# Tuning a nanobody against elongation factor P

The site on elongation factor P from the Microgenomates group poses a mixed chemical problem. It consists mostly of β-strands, where aromatic side chains lie beside glutamates, a glutamine and exposed backbone. A binder has to cover the greasy parts while compensating the polar groups for the water it displaces.

The target sequence is: MEKTKATQLKKGNILQLDGAVWVVVSSERNFRGRGAGSVTIKMRNVKTGASVSRNYRSDELFELMQTQTLPLQYLYKTGESLFFMNPLDYEQYELAAELVGDLAKYLKEEQTVHVMMYENTPLSIIPPKSVRLKVTAAEDAVKGDTTGNAKKPVTLETGATIMAPLFIKPGEEIIVNAETGEYVERANN

The starting nanobody (VHH) is: EVQLVESGGGLVEAGGSLRLSCVASGLTLDDYIVAWFRQVPGQEREFVSHISMDGDKTYYADSVKGRFTISRDNAKNAMYLQMNELKPDDTAVYYCAAKLPSGYPRRVYSSMEFWGQGTQVTVSS

Structure prediction before any mutation:
Amino acid sequence: MEKTKATQLKKGNILQLDGAVWVVVSSERNFRGRGAGSVTIKMRNVKTGASVSRNYRSDELFELMQTQTLPLQYLYKTGESLFFMNPLDYEQYELAAELVGDLAKYLKEEQTVHVMMYENTPLSIIPPKSVRLKVTAAEDAVKGDTTGNAKKPVTLETGATIMAPLFIKPGEEIIVNAETGEYVERANN
Amino acid sequence: EVQLVESGGGLVEAGGSLRLSCVASGLTLDDYIVAWFRQVPGQEREFVSHISMDGDKTYYADSVKGRFTISRDNAKNAMYLQMNELKPDDTAVYYCAAKLPSGYPRRVYSSMEFWGQGTQVTVSS
Repeated sequence: MEKTKATQLKKGNILQLDGAVWVVVSSERNFRGRGAGSVTIKMRNVKTGASVSRNYRSDELFELMQTQTLPLQYLYKTGESLFFMNPLDYEQYELAAELVGDLAKYLKEEQTVHVMMYENTPLSIIPPKSVRLKVTAAEDAVKGDTTGNAKKPVTLETGATIMAPLFIKPGEEIIVNAETGEYVERANN
Repeated sequence: EVQLVESGGGLVEAGGSLRLSCVASGLTLDDYIVAWFRQVPGQEREFVSHISMDGDKTYYADSVKGRFTISRDNAKNAMYLQMNELKPDDTAVYYCAAKLPSGYPRRVYSSMEFWGQGTQVTVSS
């Protein structure tokens, strides 16, 4: 059983607290002139998605939960859920779409995604740094409208729209930063 | 009352084919996560195949990929498993199973809500 001081909690740590499992979203130290100070911890209930922000003494101890990361195949999204499958035992995992957030716009079906697990419960996905996606629609560039960094909207195979250089055409594959949604480069085959 | 009823099992020689059906009543299969499983006595139930809720993606265990085809027929509230090039190792009781998506993080197949009674498939050498 691992215990950790409030000042040592980091984003992604998993706590068992008040009968529930929480993921630390952020921590912020509060300096005070009259003592040890405190830490404000923002955390999200892994099962419900509810967020709370609580203040703790710097030396308060927390029980950290052991987690593991599994590579799972992204299957599809429907309504409020994304579904993933373990390619080794074929078990399927459901994860609430609100916990995945905007990253879902850039996940390609059948892509391997790392999912953080507590025992057999999926907690969150580990964002990939970049994703390779096919452009399905883009308008032709207008000649003479090349001001260096000019960009145009393109539609990706996931349905998302991003801004990309004017030279990008339908049918091309590109690399997209999954965290920012920004064009990075053409994909090398 | 919700019921899933499998049919189409039987005895077949190696290399032969069978088509399994799973017909639902008391629920609309389109709204459910559905899959085929099989079980050999004394062993744990194993995944065979899954078809996505909108019907356009199919998934298979490696042991059956290329030989089995899952499909669905919304008008009949049914799903099917076409089993070709059957091998003695395919001998098992085959089950269809269904679960409503929960919207919450969880294991899916180990939490299936509805199961059929199963249909025996026996492949002779």

Every structure and binding outcome here comes from computation, with nothing measured. Residues are numbered sequentially along each chain, not by an antibody scheme.

In the starting model, the binder's CDR3 runs along target residues Y90 to E94, with binder R106 and V108 pairing backbone to backbone with target E94 and Q92. CDR2 meets target Y76 and T78, CDR1 touches target F83, and the framework covers target Y90. Each variant is built on the baseline, meaning the best design so far.

## S102→T + Y109→H + S110→A

In the S102→T + Y109→H + S110→A variant, predicted recognition of the target is essentially unchanged, and the baseline stays.

All three mutations are in CDR3. T102 keeps serine's hydrogen bonds to target E94. H109 loses the contact with target Y90 and trades a hydrogen bond to Q92 for one to E91, while position 110 still only grazes E91. Elsewhere, binder Y104 reaches target G49, and binder V108 loses its backbone bond to E91. Gains and losses may simply cancel.

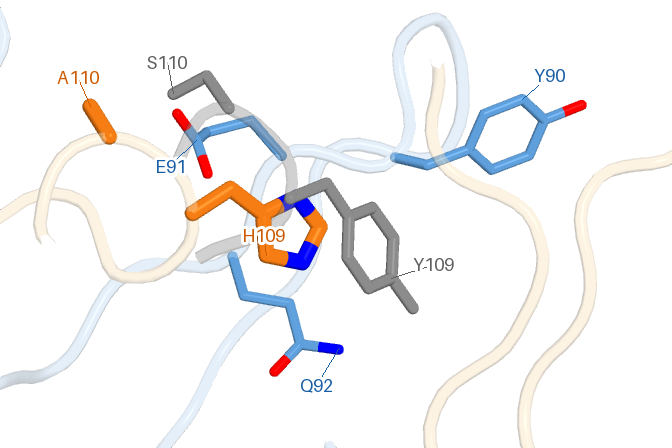
Y109→H and S110→A, with old side chains in gray, new ones in orange, and target Y90, E91 and Q92 in blue. Dashes in these pictures mark polar contacts in a single prediction; the discussion ignores those that don't recur across predictions.

## M53→L + R106→G

The M53→L + R106→G variant, modelled with the target, appears to be a stronger binder and becomes the baseline.

L53 in CDR2 rests against target T78 as methionine does, and G106 in CDR3 keeps the backbone pairing with target E94, which needs no side chain. The changes are elsewhere: binder Y59 gains contact with target Y76, and binder S110 hydrogen-bonds to target E91, which loses its salt bridge to binder R107 and its backbone bond to binder V108. Glycine may let the loop settle differently, but this variant cannot separate the two mutations.

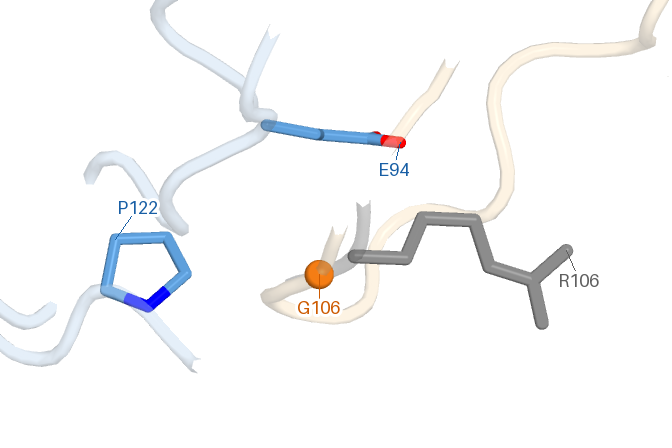
R106→G beside target E94 and P122.

## S102→N

The predicted interaction between the target and the S102→N variant suffers, so S102 stays.

Serine at this CDR3 position holds target E94 through both backbone and side-chain hydrogen bonding, and asparagine keeps only the backbone part. Since threonine preserves the side-chain bond, a short hydroxyl probably fits this carboxylate better than a longer amide does.

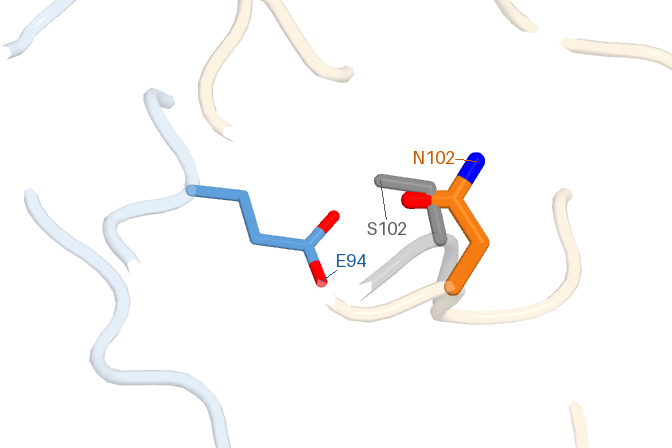
S102→N beside target E94.

## Y109→F

The binder bearing Y109→F is predicted to stick to the target better than the baseline, and the mutation is carried forward.

The ring still lies against target Y90, E91 and Q92, and the backbone bond to E91 survives. Only the hydroxyl and its hydrogen bond to Q92 disappear. A polar group must shed water to enter an interface, and a plausible reading is that this bond does not repay that cost.

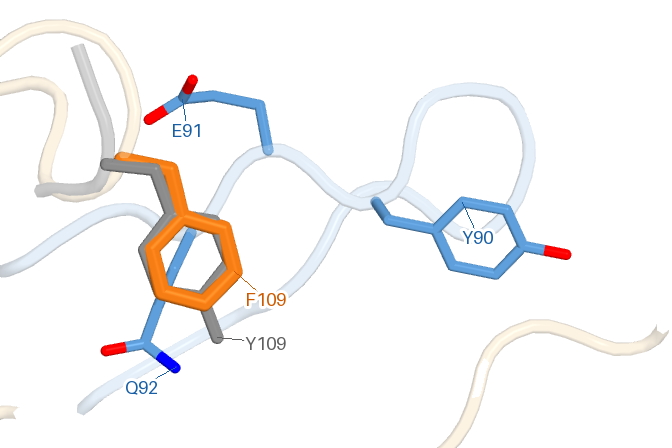
Y109→F with target Y90, E91 and Q92.

## F109→Y + S110→G

Carrying F109→Y + S110→G, the binder forms a weaker computed interaction than the baseline, and neither mutation is kept.

Tyrosine recovers its bond to target Q92, while G110 keeps the backbone bond to target E91 but loses serine's side-chain bond. Undoing the previous gain could explain the drop by itself, so the cost of glycine is uncertain.

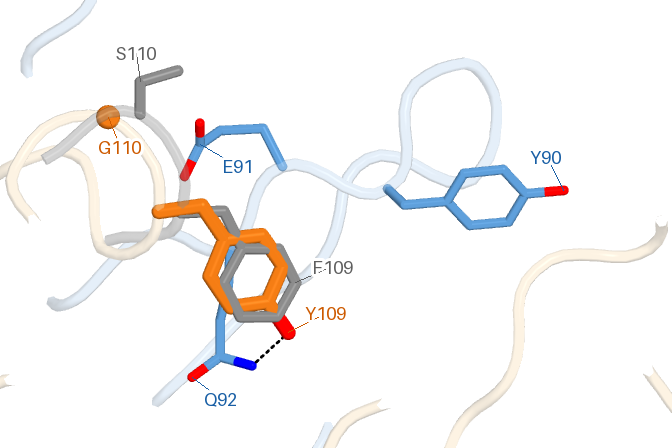
F109→Y and S110→G with target Y90, E91 and Q92.

## Y104→V

Swap in Y104→V and the binder is expected to bind much like the baseline, which keeps Y104.

The CDR3 tyrosine leans on T48 in a target loop. The smaller valine loses that contact and only brushes target E94, while binder L53 picks up contact with target T78 in this comparison. The large ring seems dispensable.

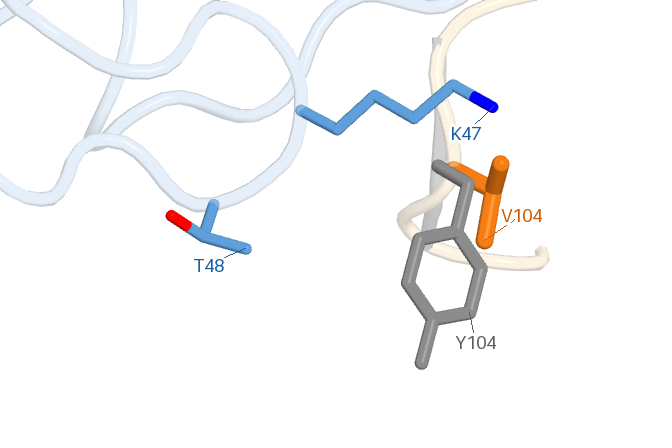
Y104→V near target K47 and T48.

## S110→R

In the S110→R variant, predicted recognition of the target is poorer, so serine remains.

Arginine beside a glutamate looks attractive on paper, but no salt bridge to target E91 forms in the model. R110 retains the backbone bond and gives up serine's side-chain bond. A well-placed hydroxyl is apparently worth more here than an opposite charge on a long, flexible arm.

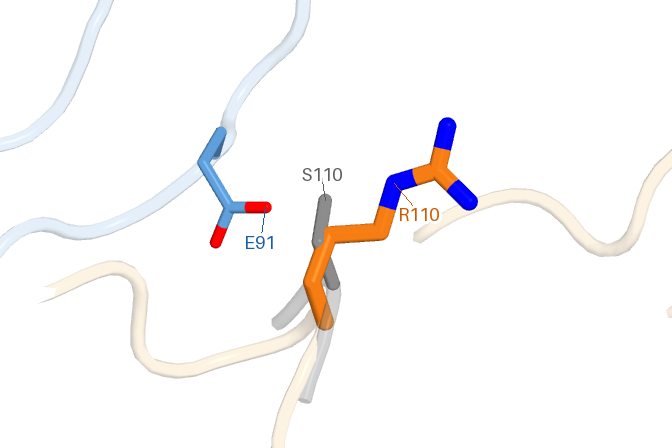
S110→R beside target E91.

## I33→L + G106→Y

Modelled in the complex, the I33→L + G106→Y variant looks like a weaker binder and is dropped.

L33 in CDR1 still touches target F83, Y106 still pairs with the backbone of target E94, and binder R107 even regains its salt bridge to target E91. The contacts do not explain the loss. Either leucine's shape or the loss of glycine's flexibility could be responsible.

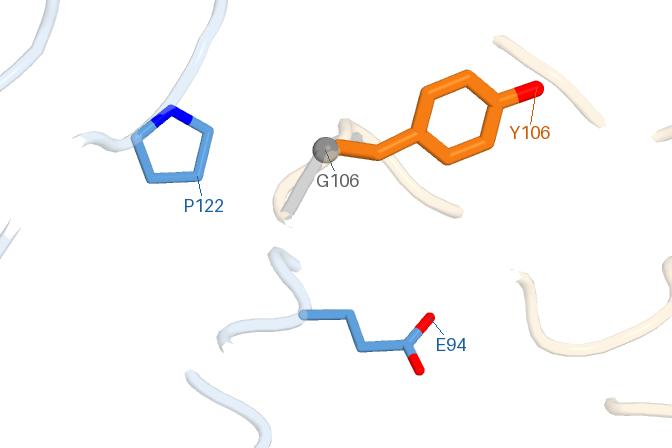
G106→Y with target E94 and P122.

## P105→T + G106→R + F109→G

The computed interaction with the P105→T + G106→R + F109→G variant suffers badly, and the baseline stands.

In the baseline, P105 touches target P122, G106 pairs with target E94, and F109 covers target Y90 to Q92. The variant cannot be placed reliably, so its contacts are unknown. Removing the ring at 109 is a reasonable suspect, although three CDR3 positions change together.

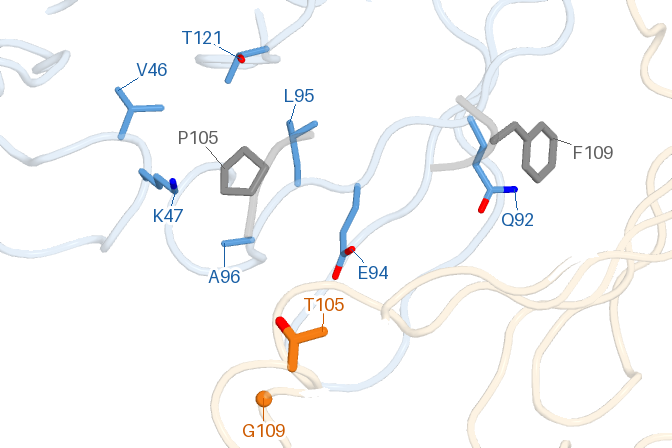
P105→T and F109→G, laid onto the baseline's pose, with target residues including K47, Q92, E94 and T121.

## G106→M + V108→F

The binder bearing G106→M + V108→F is predicted to hold the target far less well than the baseline and is discarded.

Binder V108 normally nestles among target F83, Q92, Y93 and E94 while pairing with the Q92 backbone. Phenylalanine may be too bulky to allow that pairing. With no trustworthy model of this complex, and methionine replacing glycine at the same time, that remains an inference.

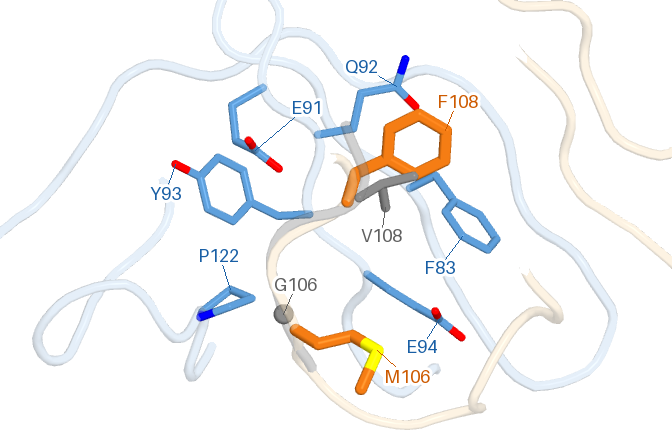
V108→F and G106→M with target residues including F83, Q92, Y93 and E94.

## G106→R + F109→D

Carrying G106→R + F109→D, the binder has a much weaker predicted interaction, and the baseline is unchanged.

Again the binding geometry is unresolved. Aspartate would remove the ring that meets target Y90 and put a negative charge near target E91, both plausibly harmful. Arginine's return to the position that pairs with target E94 may add to the damage.

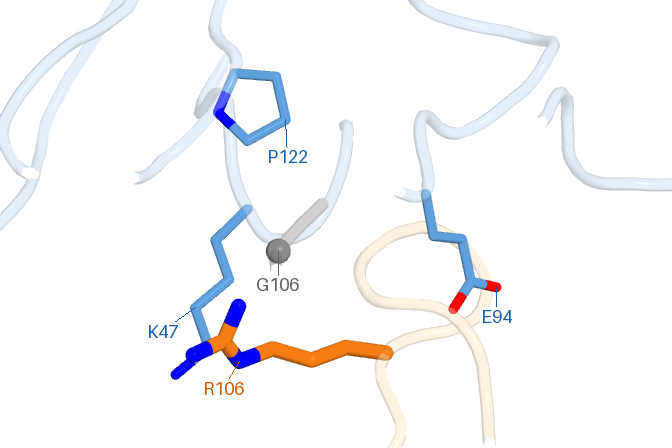
G106→R, laid onto the baseline's pose, with target K47, E94 and P122.

## I33→V

Swap in I33→V and predicted binding ends up level with the baseline, so I33 is retained.

Both β-branched residues contact target F83. Isoleucine's extra carbon seems to add little against that ring.

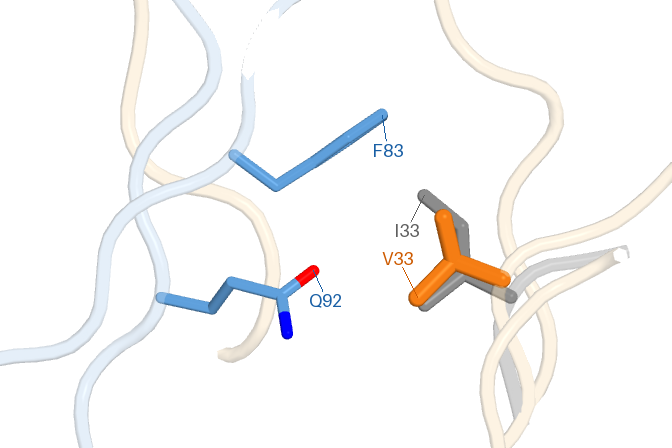
I33→V with target F83 and Q92.

## Y104→V + G106→R

In the Y104→V + G106→R variant, computed recognition of the target is poorer, and the pair is not adopted.

V104 gives up target T48 and only skims K47 and E94, while R106 keeps the backbone pairing with target E94. Because Y104→V alone is neutral on this baseline, arginine is the likely cause. Its contacts show no reason, but a loop that prefers glycine's conformational freedom would fit every variant at 106.

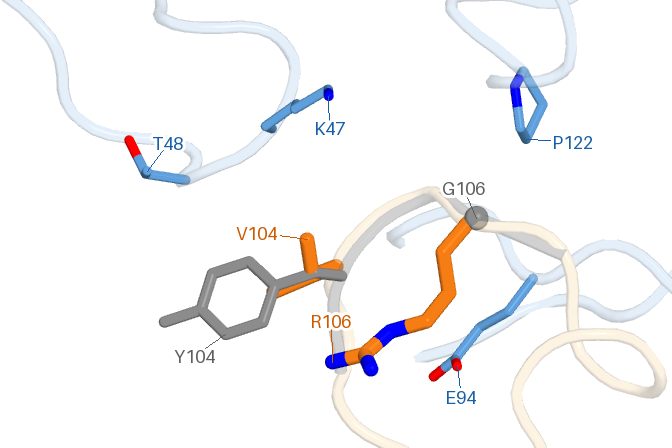
G106→R and Y104→V with target K47, T48, E94 and P122.

## S52→T + Y104→V + P105→G

The S52→T + Y104→V + P105→G variant comes out as a stronger binder in the model and becomes the baseline.

T52 in CDR2 stays against target Y76. V104 now reaches target T48, G105 gives up proline's contact with target P122, and binder G103 gains a backbone bond to target R44. Binder Y59 shifts from target Y76 to M85, and binder H50 loses its bond to Y76. Replacing rigid proline may let CDR3 approach R44, though neither that mutation nor S52→T is tested alone.

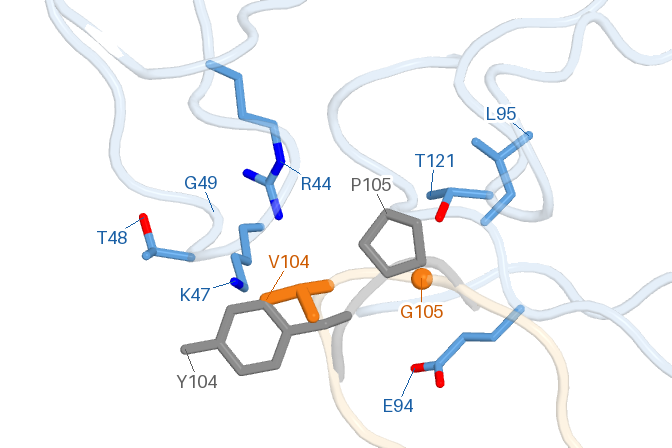
Y104→V and P105→G with target residues including R44, T48, E94 and T121.

## G103→L + F109→Y

The predicted interaction between the target and the G103→L + F109→Y variant suffers severely, so the baseline holds.

L103 in CDR3 keeps the backbone bond to target R44 but loses the one to E94, and Y109 again bonds to target Q92. Binder L53, Y59 and P101 lose their contacts with target Y76, M85 and F83, respectively. Tyrosine is already disfavored at 109, but such widespread loosening suggests that leucine also disturbs the loop.

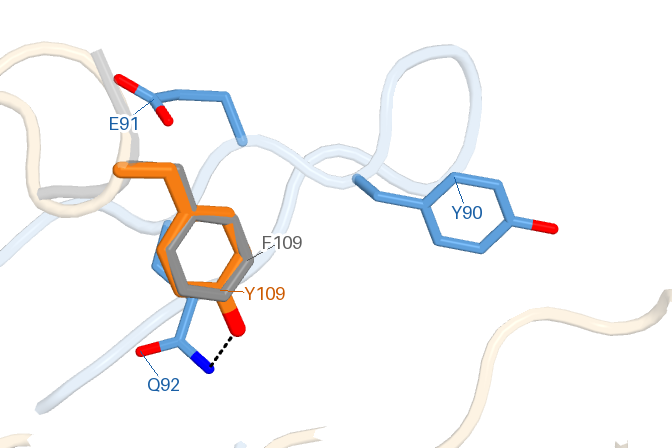
F109→Y with target Y90, E91 and Q92.

## The resulting design and what the target wants

The best design overall carries S52→T + M53→L + Y104→V + P105→G + R106→G + Y109→F. It is predicted to bind far better than the start, with moderate confidence in the modelled interface.

Its sequence is: EVQLVESGGGLVEAGGSLRLSCVASGLTLDDYIVAWFRQVPGQEREFVSHITLDGDKTYYADSVKGRFTISRDNAKNAMYLQMNELKPDDTAVYYCAAKLPSGVGGRVFSSMEFWGQGTQVTVSS

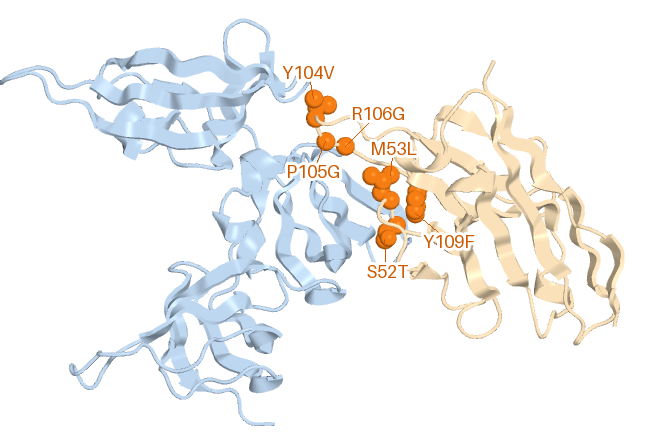
The whole final complex, with the target in pale blue, the binder in pale orange, and side chains that differ from the start as orange spheres.

The predictions favor a CDR3 that pairs its backbone with target Q92 and E94 through binder positions 108 and 106. That register goes with a compact valine at 108, glycine at 106 and a plain phenyl ring at 109 against target Y90. Short hydroxyl side chains at binder 102 and 110 suit target E94 and E91. Glycines at binder 103 and 105 also appear favored, though only combined mutations support this.

Around that core, the models place binder I33 and P101 on target F83, T52 and L53 on target Y76, and F47 on target Y90, with binder K57 forming a salt bridge to target E109. Valine is tolerated at binder 33 and 104.

The predictions argue against asparagine at binder 102, arginine at 106 or 110, and restoring the hydroxyl at 109. Less directly, they warn against adding bulk at 103 or 108 and against removing the ring at 109.